Student: The target is an HTH arsR-type domain-containing protein, with this sequence: MSNNESPVTFTTPMLKAIANPLRRQILSTLSAMESARAADLAQALDIPANKVSFHLRELAKAQMIVEVPELARDKRDRVWKSAAEAYTTGEVGQREDDPSGVVMDAYLGQVVNDEQRRLQAAMHHGARHYSGEEAGEAKARLMSSDLMLTMDEMRELISRLEKVIPAFREDLKNGKIESSQPAEEREIWHVMTLLNAESLLNESHQGDRSPQNPK

The starting design is a 65-residue minibinder: MTFEEFKEWFLDNEDRFFKVQERLIEEGNDERLEEASKKFHELEDYYEEQLANPDGNLIEYDLEL

Predicted structure:
Amino acid sequence: MSNNESPVTFTTPMLKAIANPLRRQILSTLSAMESARAADLAQALDIPANKVSFHLRELAKAQMIVEVPELARDKRDRVWKSAAEAYTTGEVGQREDDPSGVVMDAYLGQVVNDEQRRLQAAMHHGARHYSGEEAGEAKARLMSSDLMLTMDEMRELISRLEKVIPAFREDLKNGKIESSQPAEEREIWHVMTLLNAESLLNESHQGDRSPQNPK
Amino acid sequence: MTFEEFKEWFLDNEDRFFKVQERLIEEGNDERLEEASKKFHELEDYYEEQLANPDGNLIEYDLEL
Repeated sequence: MSNNESPVTFTTPMLKAIANPLRRQILSTLSAMESARAADLAQALDIPANKVSFHLRELAKAQMIVEVPELARDKRDRVWKSAAEAYTTGEVGQREDDPSGVVMDAYLGQVVNDEQRRLQAAMHHGARHYSGEEAGEAKARLMSSDLMLTMDEMRELISRLEKVIPAFREDLKNGKIESSQPAEEREIWHVMTLLNAESLLNESHQGDRSPQNPK
Repeated sequence: MTFEEFKEWFLDNEDRFFKVQERLIEEGNDERLEEASKKFHELEDYYEEQLANPDGNLIEYDLEL
């Protein structure tokens, strides 16, 4: 709906809607496809269309997707799109309808699990691909850089990074990206960006003065 | 049970819900359909609560439809 340059803050209804792992996957797939019918999503995910339809209605109730009636072929043809391109947790600790943070904790736990699974799959793929055990194009890239930054410099970097994907999506939409491969060869790619202060790695060890390895 | 086993348990119950939903729609039984949907949402709430449990006790919930 919106060409949102700023993340939308999760509401508790939104977090509840995407705690369900299949519903979260449907939203992710819809976002990648820009717009879709339940049948398109059902085919892409290899699940029954009635399951997809149920979950799309739940996402709509949470205002995470909206209809695109101009793409509908008739009154019974529902075409959906994601309501936002990006979300943020914002001030989730202050919510009246989730005072203990249970809903937020459930969501964050699942995000961590999902990203850990992706990293493991990427590393296993990389090991086989770059050792020569697996032919074909690489289907994962891991890029790391280390920078000496102040907090203000880090915030500037984040601001720049947040603009990369939206700008690339617009260029794709406008036909500005050259490709020798047809659109039918597209598959969903996941992009994750993590910035952390390296001092976080030492915090679990700050109180550890155990002399268990004397010599 | 592991997180992945608990997730699979949840998805199995979701499949059961959709099978019951399909049957109730064919029968035109709107009252039972509404009840089944409510029970599925209660299962979703239970799933959320169990995943936030700091003790890691992932206990199955018996969905009765």

Where do they meet?

Tutor: Two binder helices lie across a mostly helical site. Binder Phe17, Phe18 and Phe40 gather around target Phe54, while binder Glu14 and Glu44 both hydrogen-bond to Asn20 in a target loop. Further along, the binder covers target Ala19, Pro21, Val102 and Gln110. All structures and binding outcomes here are computational estimates, and none has been measured.

Student: If we mutate binder histidine 41 to arginine, does the design lose grip?

Tutor: No, its predicted grip stays about the same. His41, on the second helix, only grazes target Phe54 and Glu58, and arginine finds no lasting contact, so little is at stake. The starting design remains the current lead.

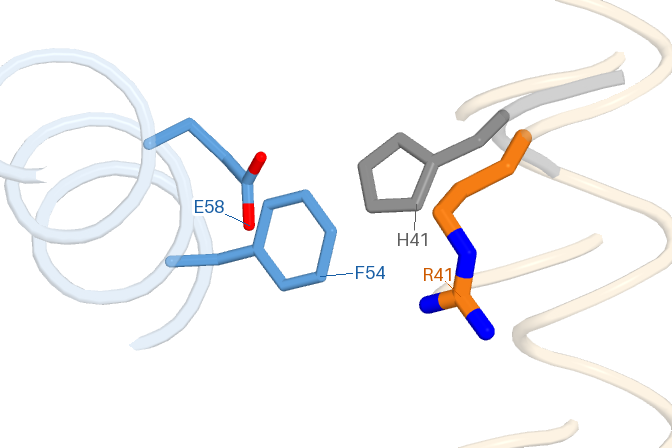
Histidine 41 to arginine, with the old side chain gray, the new one orange, and target Phe54 and Glu58 blue. The close-ups each come from a single predicted structure, whose polar contacts are dashed; the description keeps to bonds found in a majority of the models.

Student: Is the interaction likely to be reinforced by aspartate 15 to serine?

Tutor: No, it is predicted to be left much as is. The first helix loses a salt bridge to target Lys51, and the binder sits differently. That bridge may be dispensable, but the current lead keeps Asp15.

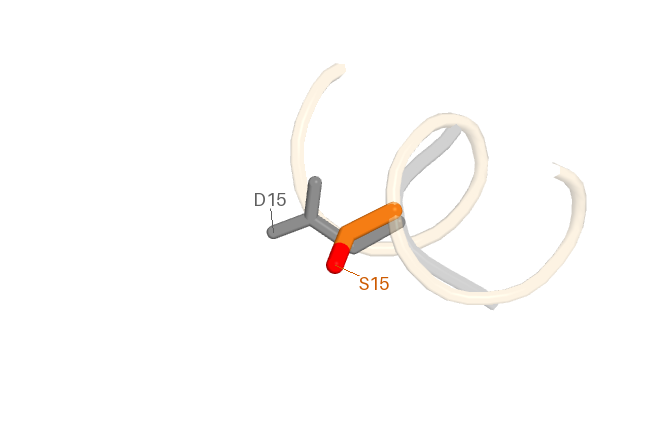
Aspartate 15 to serine, with the old binder laid onto the new pose.

Student: What is the net effect of phenylalanine 18 to leucine?

Tutor: A net loss in predicted binding. Phe18, on the first helix, rests against target Lys51, Phe54 and His55. The mutant cannot be placed reliably, so its contacts are unknown, but leucine may be too short to span that patch.

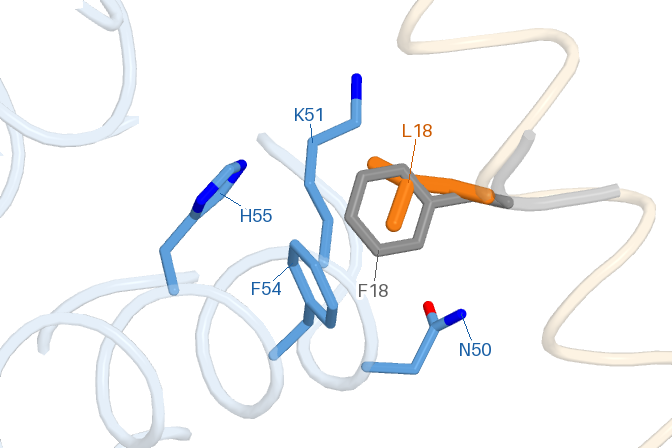
Phenylalanine 18 to leucine, beside target Asn50, Lys51, Phe54 and His55.

Student: Compared with the current lead, does phenylalanine 17 to glycine improve binding?

Tutor: No, predicted binding declines sharply. The ring that lies against target Phe54 is gone, and no dependable pose emerges. Glycine probably leaves a gap in the aromatic cluster, and its flexibility may also weaken the first helix.

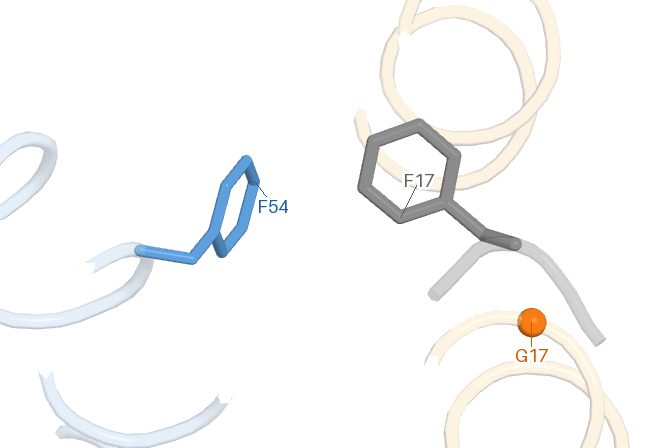
Phenylalanine 17 to glycine, beside target Phe54.

Student: Would glutamate 48 to isoleucine loosen the binder's grip?

Tutor: No, its predicted grip tightens greatly. On the second helix, Glu48 touches only target Ala19, whereas isoleucine also reaches Lys16 and Val103. Alanine, valine and the carbon stem of lysine offer a greasy surface, which plausibly suits a branched hydrocarbon better than a carboxylate. This mutant becomes the current lead.

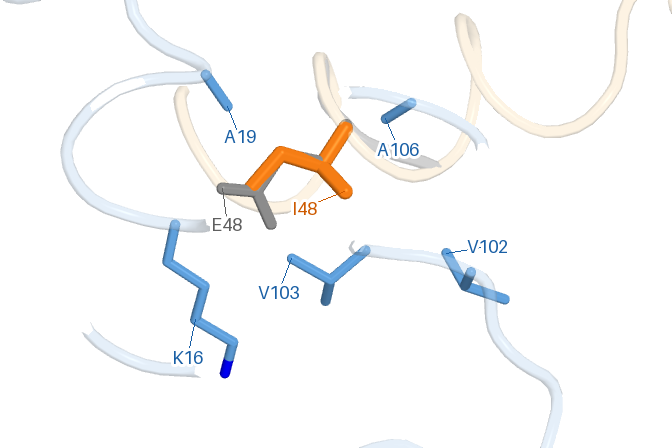
Glutamate 48 to isoleucine, among target Lys16, Ala19, Val102, Val103 and Ala106.

Student: Is phenylalanine 40 to tyrosine likely to reinforce the interaction?

Tutor: No, it is predicted to undermine it. This second-helix ring stays against target Phe54 and gains a hydrogen bond to target Asn20, while binder Leu11 picks up target Pro21. Those gains don't explain the loss. Perhaps the hydroxyl is costly to bury beside a residue that already has two partners.

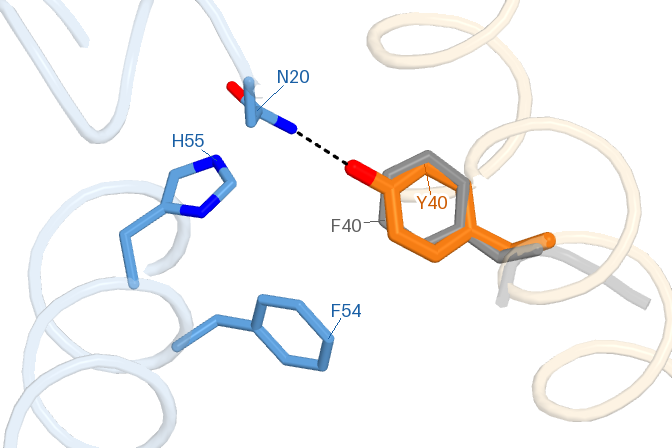
Phenylalanine 40 to tyrosine, near target Asn20, Phe54 and His55.

Student: What net effect does serine 37 to threonine have?

Tutor: A net gain in computed binding. Ser37, on the second helix, has no stable contact, but threonine reaches target Phe54. Its extra methyl group seems to extend the cluster around that ring, although binder Glu4 stops packing against target Arg117. Thr37 joins Ile48 in the current lead.

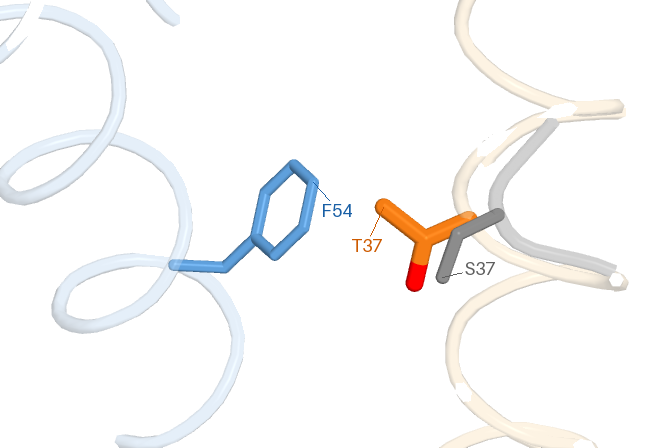
Serine 37 to threonine, beside target Phe54.

Student: Against this current lead, does histidine 41 to arginine improve binding?

Tutor: No, this time predicted binding declines. His41 now rests against target Glu58. Arginine forms a salt bridge there, but also approaches the positive target Lys61, and binder Thr37 loses its contact with Phe54. Repulsion and lost packing may outweigh the bridge. The starting design has no Thr37 contact to lose, which could be why it tolerates the same mutation.

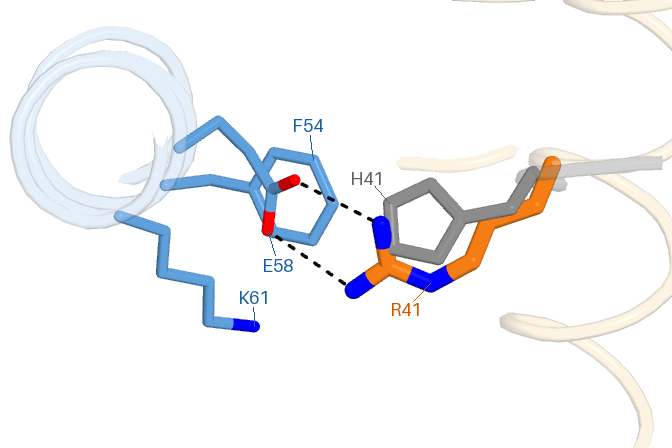
Histidine 41 to arginine, near target Phe54, Glu58 and Lys61.

Student: With glutamate 14 to phenylalanine, would the binder lose grip?

Tutor: Yes, its modelled grip loosens greatly. From the first helix, Glu14 hydrogen-bonds to target Asn20 and His55. A phenyl ring can make neither bond, and it ends up against target Ala19 and Tyr107 in a different pose. Those bonds probably help position the binder.

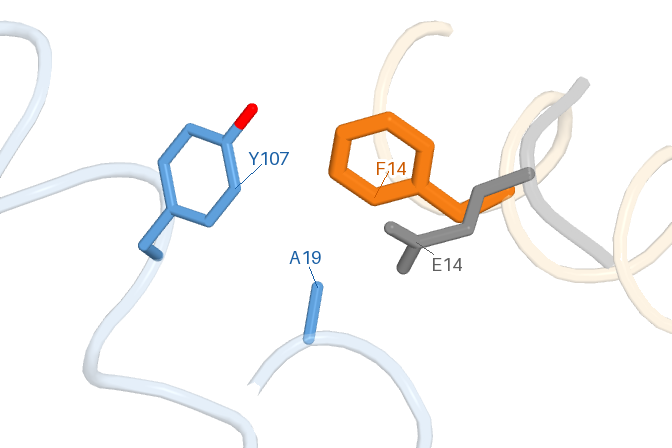
Glutamate 14 to phenylalanine, near target Ala19 and Tyr107, with the old binder laid onto the new pose.

Student: Is the interaction likely to be strengthened by glutamate 44 to arginine?

Tutor: No, it is predicted to be severely undermined. Glu44, on the second helix, hydrogen-bonds to target Asn20 and forms a salt bridge with Arg23. The mutant has no trustworthy pose, plausibly because it removes the negative partner of that target arginine and offers a like charge instead.

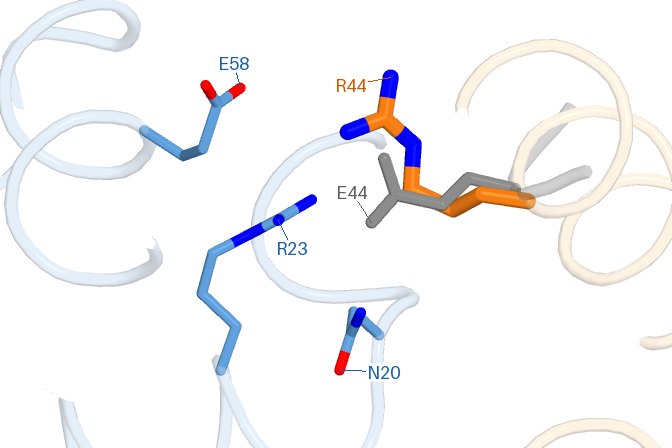
Glutamate 44 to arginine, overlaid on the earlier pose near target Asn20, Arg23 and Glu58.

Student: What is the net effect of combining glutamate 14 to arginine, glutamate 44 to tyrosine and alanine 52 to leucine?

Tutor: A large net loss in predicted binding. Both carboxylates that hold target Asn20 disappear, and the small Ala52, against target Val102, becomes bulkier. No reliable placement results. The glutamates are the likely cause, but this mutant cannot separate the three changes.

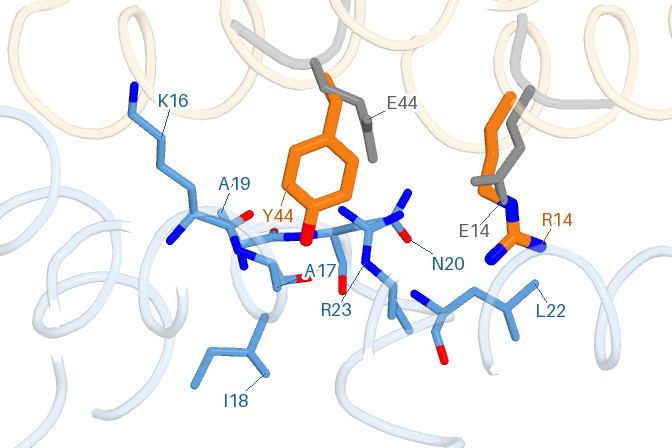
Glutamate 44 to tyrosine and glutamate 14 to arginine, overlaid on the earlier pose near target Ala19, Asn20 and Arg23.

Student: Does glutamate 44 to tyrosine alone improve on the current lead?

Tutor: No, computed binding falls steeply, again without a convincing pose. Changing Glu44 is therefore enough for a large loss. Since tyrosine is neutral, the problem it shares with arginine seems to be the missing carboxylate at target Asn20 and Arg23, perhaps compounded by bulk.

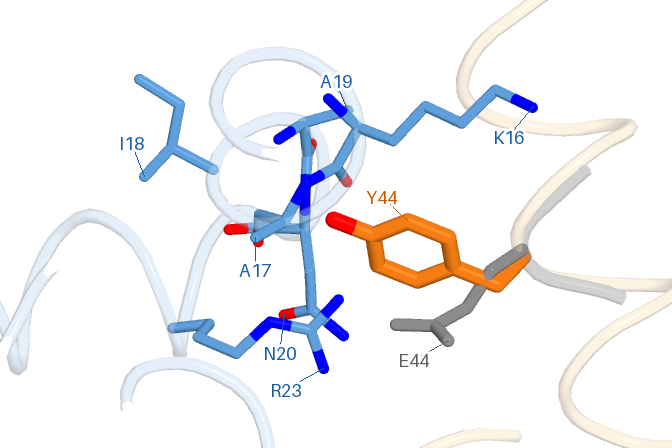
Glutamate 44 to tyrosine, overlaid on the earlier pose near target Lys16, Asn20 and Arg23.

Student: Would the grip loosen with glutamate 14 to asparagine, phenylalanine 17 to tryptophan and phenylalanine 40 to histidine?

Tutor: Yes, the predicted grip is far looser. The binder shifts, Asn14 merely brushes target Ala19, and neither Trp17 nor His40 holds a contact. The old links from these positions to target Asn20, His55 and Phe54 vanish together, so no single mutation can be blamed.

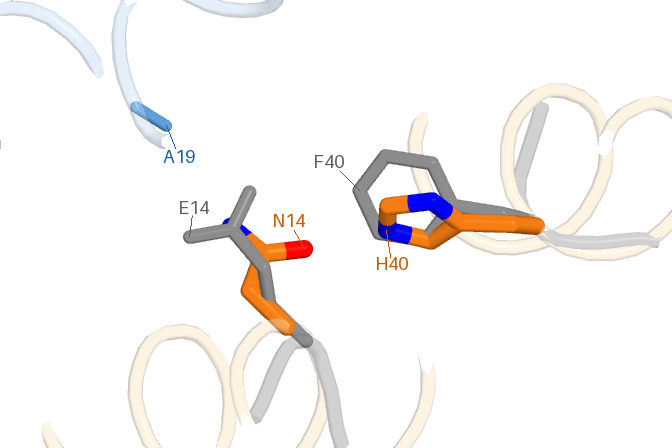
Glutamate 14 to asparagine and phenylalanine 40 to histidine, with target Ala19 and the old binder laid onto the new pose.

Student: Are leucine 11 to methionine, phenylalanine 18 to methionine and alanine 52 to leucine together likely to reinforce the interaction?

Tutor: No, they are expected to weaken it. Position 11 has no persistent contact either way, and Met18 keeps the ring's three partners. Leu52 extends from target Val102 to Asp105 and Ala106, and binder Gln21 gains target Phe54. However, binder Phe3, Glu4 and Ile48 lose contacts with target Gln110, Asn113 and Val103, respectively. The new packing may come at the expense of a better fit elsewhere.

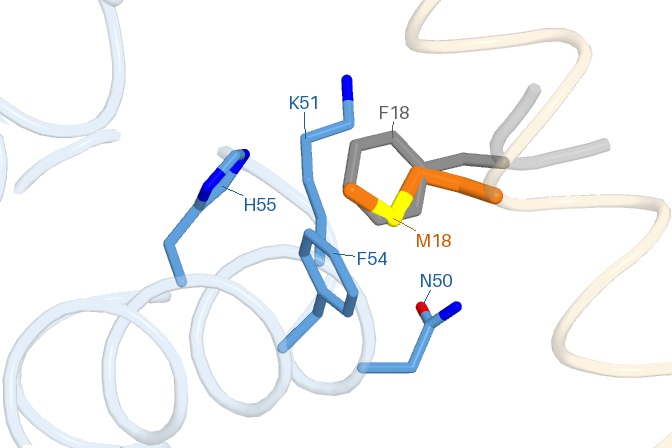
Phenylalanine 18 to methionine, beside target Asn50, Lys51, Phe54 and His55.

Student: What is the net result of glutamate 4 to histidine, phenylalanine 17 to methionine and glutamate 44 to serine?

Tutor: A large predicted loss in binding, with no credible pose. In the current lead, Glu4 hydrogen-bonds to target Asn113, Phe17 meets target Phe54, and Glu44 holds target Asn20 and Arg23. Serine is short and uncharged, so the result fits a need for Glu44, though the other mutations may contribute.

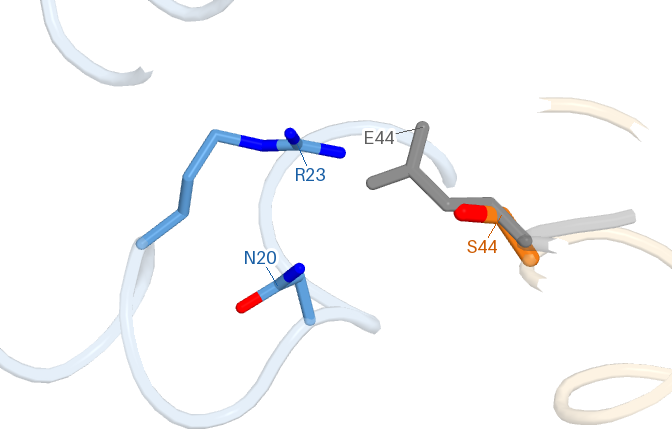
Glutamate 44 to serine, near target Asn20 and Arg23.

Student: Relative to the current lead, does binding improve with glutamate 14 to arginine, phenylalanine 18 to lysine and alanine 52 to lysine?

Tutor: No, predicted binding is far poorer, and the binder's placement is uncertain. In the old pose, positive charges would face target Asn20 and His55 from position 14, the positive Lys51 from 18, and the nonpolar Val102 from 52. Any of these could be a mismatch.

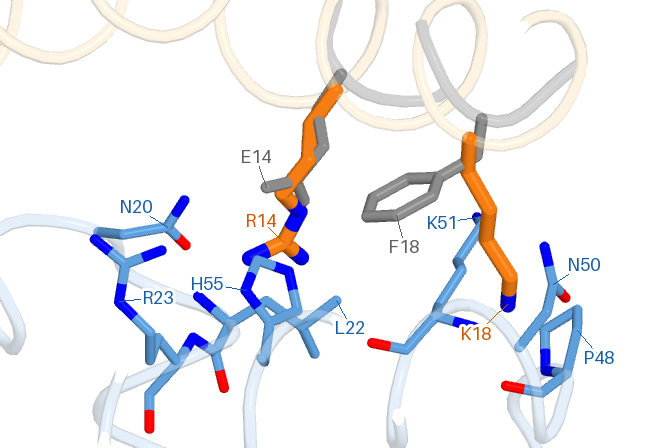
Phenylalanine 18 to lysine and glutamate 14 to arginine, overlaid on the earlier pose near target Asn20, Lys51 and His55.

Student: Would the binder lose grip with phenylalanine 10 to isoleucine, glutamine 21 to arginine and glutamate 22 to lysine?

Tutor: No, its predicted grip tightens. All three lie on the first helix. Ile10 keeps target Pro21 but gives up Asn20. Where Gln21 only skims target Asn50 and Phe54, Arg21 lies against the Phe54 ring, despite the like charge of target Arg57 nearby. Position 22 makes no lasting contact before or after.

Elsewhere, binder Phe3 and Glu4 gain packing against target Gly109 and Arg117, respectively, binder Tyr47 gains a hydrogen bond to target Gln110, and binder Phe18 loses target His55. The benefit may come from this broader settling, and no one mutation can take the credit. All three are carried forward.

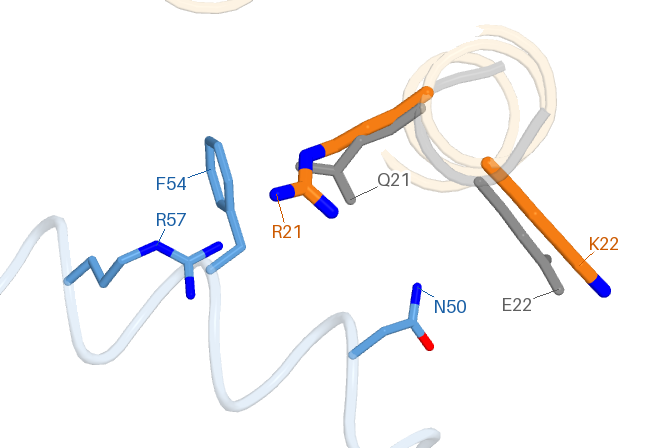
Glutamine 21 to arginine and glutamate 22 to lysine, with target Asn50, Phe54 and Arg57.

Student: Which design ranks highest overall?

Tutor: That mutant, which carries Ile10, Arg21, Lys22, Thr37 and Ile48. It is predicted to bind far better than the starting design, with a confidently modelled interface. Its sequence is: MTFEEFKEWILDNEDRFFKVRKRLIEEGNDERLEEATKKFHELEDYYIEQLANPDGNLIEYDLEL

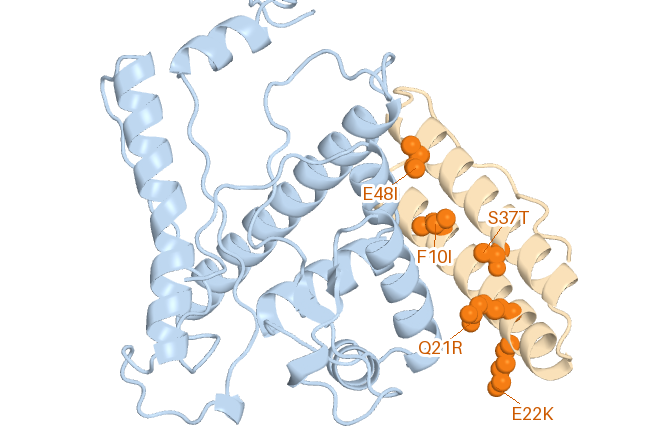
The whole final complex, with the target pale blue, the binder pale orange, and side chains that differ from the start as orange spheres.

Student: So what does this target want from a binder?

Tutor: The predictions favor a polar center with nonpolar packing on either side. At the center, binder positions 14 and 44 do best as glutamates, sharing target Asn20 and reaching His55 and Arg23, respectively. On one side, target Phe54 is best surrounded by phenylalanines at binder positions 17, 18 and 40, with threonine at 37. On the other, a branched hydrophobic residue, isoleucine, suits position 48 against target Lys16, Ala19 and Val103. Binder Ile10, Arg21 and Lys22 are supported only as a set.

The predictions argue against replacing either central glutamate, shrinking Phe17 or Phe18, adding a hydroxyl to Phe40, or pairing Arg41 with Thr37. An extra hydrogen bond or salt bridge is not enough by itself: they favor added packing that leaves the central polar contacts intact.